# Mutating an antibody Fv against a Ras-GEF domain

The target is the N-terminal Ras-GEF domain of Ras guanine nucleotide exchange factor I from Dictyostelium discoideum.

Target sequence: LGPQVKAASLNKLVILLTPENNHDLEYTKTFLLMYQSFTTPEILLQKLIQRYHVPQKAGQSVAEWRQRSTHIQLRVLNVLKTWIKDYFSDFSEKLILAIKSLLESMRQTGNMSYAKVISDALNSGL

Starting heavy (HC) and light (LC) variable domains, each numbered sequentially: VH: QITLKESGPTLVKPTQTLTLTCTVSGFSLTDYPVNWIRQPPGKALEWLGVIWDNGITDYNAAFMSRLTITKDNSKNQVVLTMNNMDPVDTATYYCARILYDFGSILIDYWGQGTLVTVSS VL: DIQMTQSPSSLSASVGDRVTITCKASQDISGWLAWYQQKPGKAPKLLIYDAKNRYTGVPDRFSGSGYGTDFTFTISSLQPEDIATYFCQQSYSYPYTFGQGTKLEIK

Computed backbone of the complex, before any changes:
């Protein structure tokens, strides 16, 4: 109940923000308004990037892993898009460079539709 | 203006191979996946498969042995090839764009469809 | 494959009526469900995505709800232009599958 959030608790909050199941767009907006009361833009971006790189679990087929990864990655993209478009003042120059690095990695792996979501959001903020 | 348009033969004989071309405009095939969906007369829509922006394909297992989807990004074309057509394959064939937005998978723009009849 | 069972198969209602259509998935699909409107001879139009969210430009009278296996589509006040077939579609796993549709007619 304390005001501080432990790293494990933050991981759980990021999972709830980027769920592979039910998705609440208003929860995303509320989270992005309030998150600086318990973490920083730097840490949140780090956790979102970590969430984006979905590990393959033991016993999970490649097809199952790809489907689950797509669902989670889409949630992460929506959070990033909303954050960049509606809360652009949260981003230092260093954070913008980190987003551009993620964007480059999306292009390198052929995820051009993901890259377009992020680059369009960046263009609207800059 | 975003459009998709299916073209190809409207009559195919049993056992022949169907080739349909989807020509897209207003968006790049390097940025958006495209899927093929068909609707037999009076029946539910059937998803055939998708070609992703990176060129990887995923097919409905029911059609996988006789279905190929390819694309040419520079020509704005997605091509459906279906071997060994049968009268039960008579349907309106649509190509449709997949949009990743809002944290979701949307099929937002559809072609007008082309009716392919399979009969002797 | 995930079967999508839609009911009713057809219905008639008067302008201004509240219309409810249901869709049941053969397994848990979380909220990965969309609703479409299809008028005769036309391609489907997306109305609802992710079970409950209206697509851009869709009137407020259209809504969706549900999670897991049971989903509901509602037209709060039926309009003459709403004559169409309505169907659900899951995007939880391949192959994506569609309900058989509900044909809606105005009395």
């Amino acid at each position: 109940l304390g005001p501080q959030v432990k790293a494990a608790s933050l991981n759980k909050l990021v999972i709830l923000l980027t769920p592979e199941n039910n998705h609440d767009l208003e929860y995303t907006k509320t989270f992005l308004l309030m998150y600086q009361s318990f973490t920083t833009p730097e840490i949140l971006l780090q956790k979102l990037i970590q969430r984006y790189h979905v590990p393959q679990k033991a016993g999970q087929s490649v097809a199952e892993w790809r489907q689950r990864s797509t669902h989670i990655q889409l949630r992460v993209l929506n959070v990033l898009k909303t954050w960049i478009k509606d809360y652009f003042s949260d981003f230092s120059e260093k954070l913008i460079l980190a987003i551009k690095s993620l964007l480059e990695s999306m292009r390198q792996t052929g995820n051009m539709s993901y890259a377009k979501v992020i680059s369009d959001a960046l263009n609207s903020g800059l | 203006q975003i459009t998709l348009k299916e073209s190809g033969p409207t009559l195919v004989k049993p056992t022949q191979t169907l080739t349909l071309t989807c020509t897209v405009s207003g968006f790049s095939l390097t940025d958006y996946p495209v899927n093929w969906i068909r609707q037999p007369p009076g029946k539910a829509l059937e998803w055939l498969g998708v070609i992703w922006d990176n060129g990887i394909t995923d097919y409905n297992a029911a059609f996988m042995s006789r279905l190929t989807i390819t694309k040419d990004n520079s020509k704005n074309q997605v091509v459906l090839t279906m071997n060994n057509m049968d009268p039960v394959d008579t349907a309106t064939y649509y190509c449709a764009r997949i949009l990743y937005d809002f944290g979701s998978i949307l099929i937002d723009y559809w072609g007008q469809g082309t009716l392919v009849t399979v009969s002797s | 494959d995930i079967q999508m069972t839609q009911s009713p198969s057809s219905l008639s209602a008067s302008v201004g009526d509240r219309v409810t259509i249901t869709c049941k998935a053969s397994q848990d699909i979380s909220g990965w469900l969309a609703w479409y409107q299809q008028k005769p001879g036309k391609a489907p139009k997306l109305l609802i995505y992710d079970a409950k969210n209206r697509y851009t430009g869709v009137p407020d009278r259209f809504s969706g709800s549900g999670y897991g296996t049971d989903f509901t589509f509602t037209i709060s006040s039926l309009q003459p232009e709403d004559i169409a077939t309505y169907f659900c579609q899951q995007s939880y796993s391949y192959p994506y599958t569609f309900g058989q549709g509900t044909k809606l007619e105005i009395k």

All structures and binding effects described here are computed predictions, not measurements.

## 1. HC F102L + HC G103S + HC S104P + LC W32F

This variant ranks far worse than the starting design, which remains the baseline. Originally, the backbones of HC F102 and HC G103 hydrogen-bond to target H23 and R75, while LC W32 lies against target H71, L74 and R75. The variant cannot be placed reliably on the target. Stiffening CDR-H3 or shrinking the tryptophan could be responsible, but neither is tested alone.

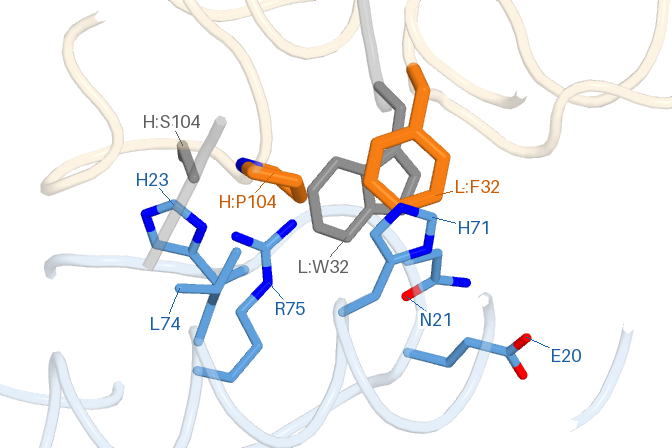
LC W32F and HC S104P near target H71, L74 and R75, with old side chains gray, new ones orange and target residues blue. The close-ups each come from a single predicted structure, whose polar contacts are dashed; the text follows the consensus of the predictions, so the two can differ.

## 2. HC D31Q + LC D50Y + LC Y92N

Predicted affinity is about unchanged, so the baseline stays. HC Q31 packs against target M112 instead of K116. LC Y50 trades a hydrogen bond to target H23 for packing, and bonds to R75 and the N21 backbone. LC N92 loses backbone hydrogen bonds to target Q67 and H71. Gains and losses may cancel.

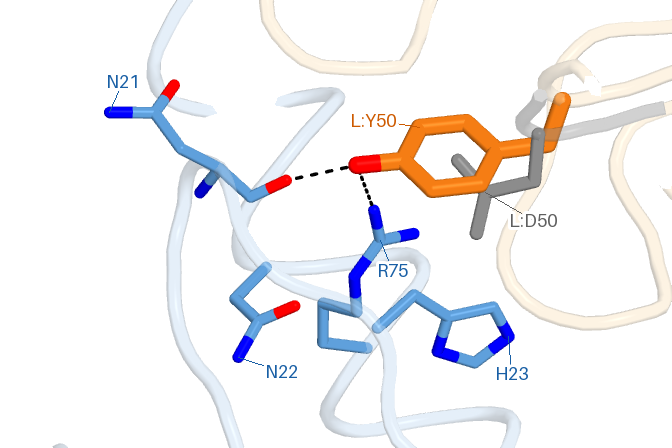
LC D50Y beside target N21, N22, H23 and R75.

## 3. LC Y92N

Alone, this mutation ranks level with the baseline and is dropped. The backbone bonds to target Q67 and H71 disappear again, while LC W32 gains a hydrogen bond to target H71, perhaps compensating. The tyrosine appears dispensable here.

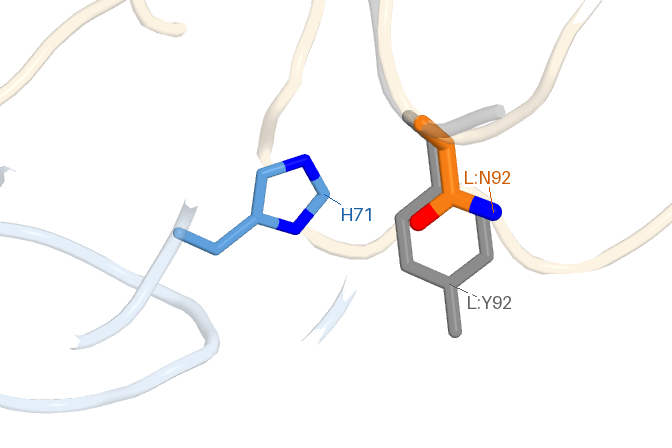
LC Y92N beside target H71.

## 4. HC D31H + HC G103I + LC W32M + LC K52L

Predicted affinity decreases sharply, and the variant is discarded. No dependable model of the complex emerges. Branched isoleucine may not fit where HC G103 brings its backbone up to target R75. Methionine also lacks the broad ring of LC W32 and its ability to donate a hydrogen bond to the target E20 backbone. Variant 1 alters both positions too, which is suggestive but isolates neither.

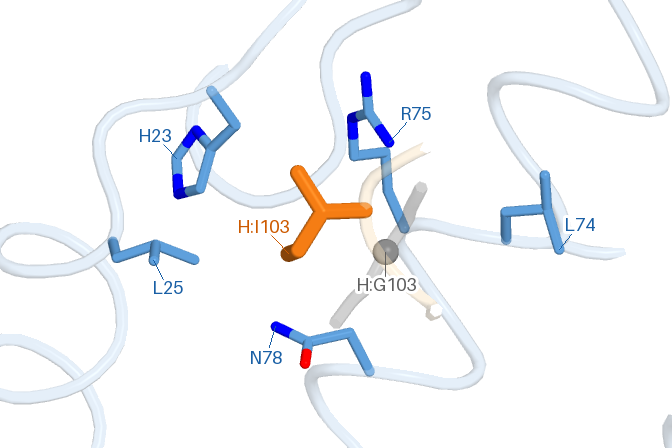
HC G103I among target H23, L25, L74, R75 and N78.

## 5. LC N53Y

This mutation is predicted to boost binding, and the variant becomes the baseline. The CDR-L2 asparagine only grazes target L25, whereas tyrosine packs against that leucine and hydrogen-bonds to its backbone. A long aromatic side chain with a polar tip plausibly suits a spot offering both a nonpolar surface and an accessible peptide group.

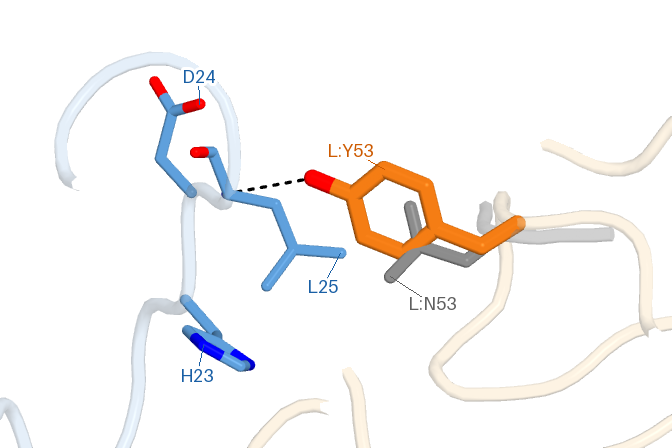
LC N53Y beside target H23, D24 and L25.

## 6. HC I56E + HC F102Y + LC S93A

The ranking hardly moves, and none of the three is kept. HC E56 comes just within reach of target R66, HC Y102 loses the backbone bond to target H23, and LC A93 skims target Q67 as serine does. Nearby, HC D101 exchanges its salt bridge with target K81 for a backbone hydrogen bond.

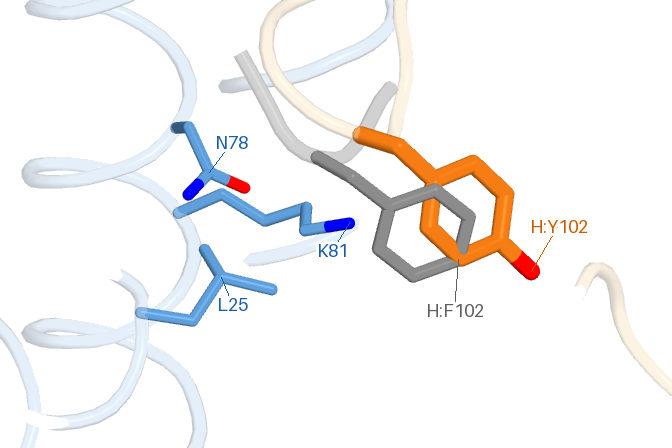
HC F102Y near target L25, N78 and K81.

## 7. HC I56E

By itself, the glutamate leaves predicted affinity about the same, and the baseline stands. Neither side chain at this CDR-H2 position holds a lasting contact with the target. The bridge from HC D101 to target K81 vanishes here too, suggesting that it is easily replaced.

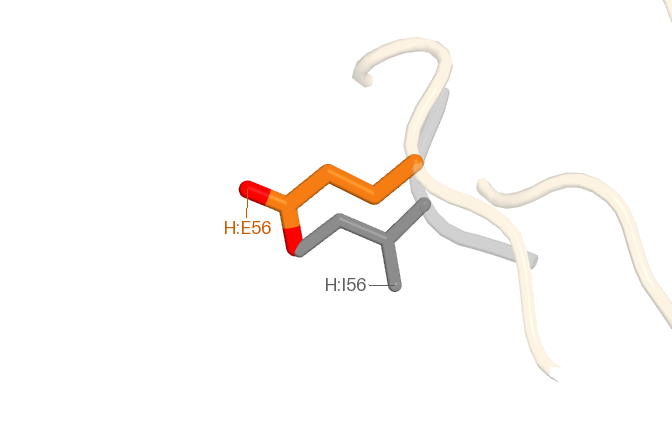
HC I56E, with no target residue close enough to draw.

## 8. LC S30L

This variant ranks alongside the baseline and is set aside. In CDR-L1, serine rests against target N21, and leucine extends that contact to E20. Both target residues are polar and sit in a loop, so a hydrophobic side chain may gain little by covering them.

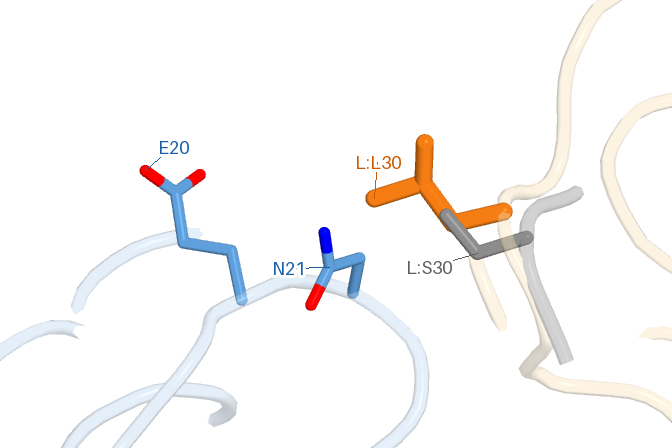
LC S30L beside target E20 and N21.

## 9. HC D31E + HC F102Y + LC I29V + LC Y94F

Predicted affinity increases, and all four mutations enter the baseline. LC F94 packs against target Q67, where tyrosine has no consistent contact. HC E31 preserves the packing against target K116, keeping an acid beside a base. HC Y102 gives up the backbone bond to target H23, and LC V29 stays out of contact. The new packing may help, as may a new bond from the LC S91 backbone to target H71, but no single mutation can take the credit.

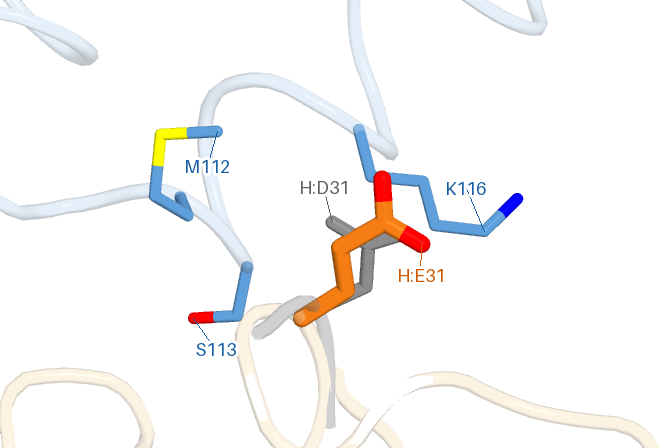
HC D31E near target M112, S113 and K116.

## 10. HC I56E + HC I107F + LC S93A

No clear change in binding is predicted, so the baseline holds. HC E56 now forms a salt bridge with target R66, which isoleucine merely brushes. HC F107 stays off the target, and LC A93 remains marginal. An exposed charge pair may yield little because both partners already interact well with water.

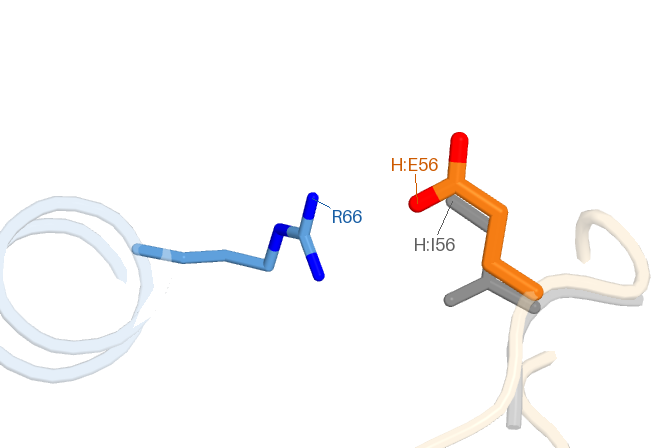
HC I56E beside target R66.

## 11. HC D58T + HC Y100L + HC Y102L + LC Y53N

Together these are predicted to diminish binding, and they are rejected. HC T58 loses aspartate's salt bridge with target R66. HC L100 still meets target L74 but lacks tyrosine's packing against S113 and Y114, while HC L102 remains peripheral. Restoring LC N53 removes the packing against target L25 and the bonds to the H23 and L25 backbones. Given variant 5, that reversal probably contributes, though its share is unknown.

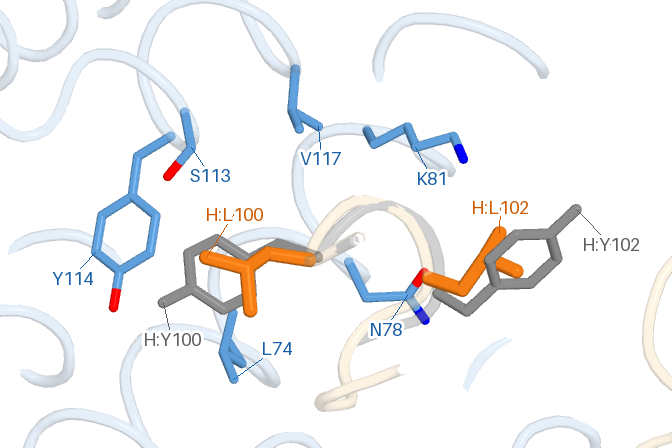
HC Y100L and HC Y102L near target L74, N78, K81, S113 and Y114.

## 12. HC L99D + HC I107F + LC S93A

The result is roughly a tie in ranking, leaving the baseline in place. Neither CDR-H3 position engages the target before or after, and LC A93 still only skims target Q67. Elsewhere, HC D101 regains its bridge to target K81 while HC D58 loses its bridge to target R66.

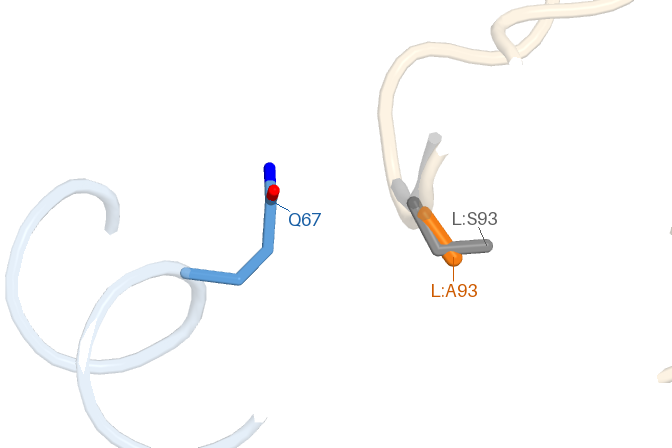
LC S93A beside target Q67.

## 13. LC S93A

Predicted affinity holds steady, and the mutation is not adopted. Serine and alanine both make only glancing contact with target Q67, so the hydroxyl seems unimportant. The LC F94 packing and LC S91 bond gained in variant 9 disappear without evident cost, weakening them as explanations for that result.

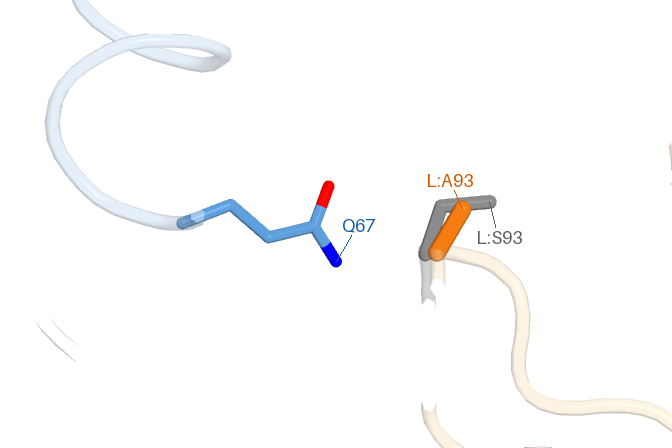
LC S93A with target Q67.

## 14. HC W52Q + HC I56E + LC S93A

This combination ranks better and becomes the baseline. HC Q52 loses tryptophan's faint contact with target R66, while HC E56 and LC A93 stay at the fringe. Elsewhere, LC K52 bonds to the target H23 backbone, and LC Y92 gains packing and a backbone bond with target H71. HC W52Q is the only mutation not already seen in neutral variants, but it may depend on its partners. Contacts at the mutated sites do not explain the gain.

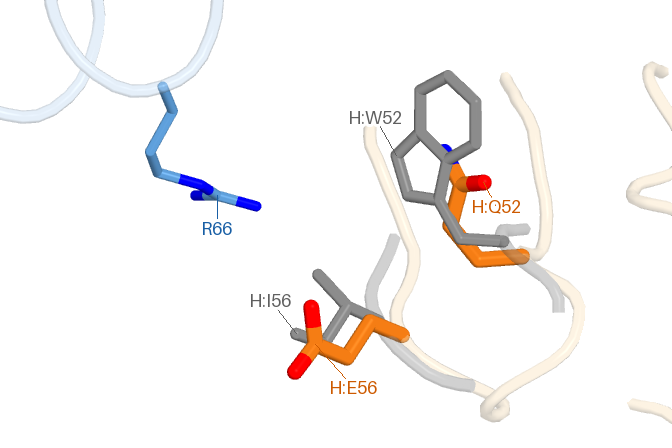
HC I56E and HC W52Q near target R66.

## 15. HC S104R

A large decrease in predicted affinity follows, and the mutation is discarded. The small serine sits lightly beside target L74 and R75. Arginine puts a positive charge next to target R75, and LC W32 loses its packing against target L74. Repulsion, perhaps with crowding, is the likely cause.

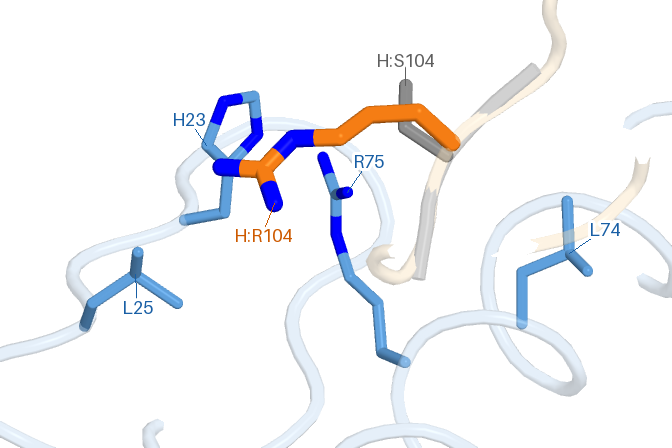
HC S104R among target H23, L25, L74 and R75.

## The final design and what the target favors

Variant 14 is the best overall, ranking far better than the start, with a confidently predicted interface. It carries HC D31E + HC W52Q + HC I56E + HC F102Y + LC I29V + LC N53Y + LC S93A + LC Y94F.

Final sequence: VH: QITLKESGPTLVKPTQTLTLTCTVSGFSLTEYPVNWIRQPPGKALEWLGVIQDNGETDYNAAFMSRLTITKDNSKNQVVLTMNNMDPVDTATYYCARILYDYGSILIDYWGQGTLVTVSS VL: DIQMTQSPSSLSASVGDRVTITCKASQDVSGWLAWYQQKPGKAPKLLIYDAKYRYTGVPDRFSGSGYGTDFTFTISSLQPEDIATYFCQQSYAFPYTFGQGTKLEIK

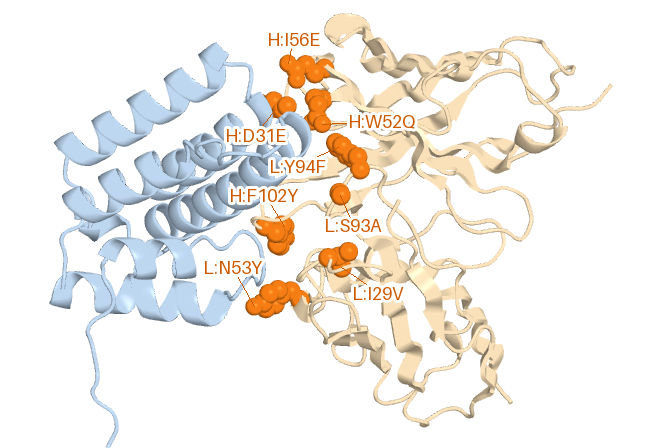
The whole final complex, with the target pale blue, the binder pale orange and side chains that differ from the start as orange spheres.

The predictions favor aromatic and nonpolar side chains around the target's helical L74. HC I105 packs there, as do LC W32, which also covers target H71 and R75, and HC Y100, which reaches target S113 and Y114. LC Y53, against target L25, is the only gain traced to a single mutation.

Around this core, the models retain acids at polar sites: LC D50 at target H23 and R75, HC D53 at target M112 and S113, and HC E31 beside target K116. Extra salt bridges to target R66 or K81 bring no clear predicted benefit.

Near target R75, the predictions favor keeping HC G103 and HC S104 small and uncharged. They argue most directly against arginine at HC position 104 and, from combined mutations only, against enlarging HC G103, introducing proline beside it, or replacing LC W32 or HC Y100 with smaller side chains.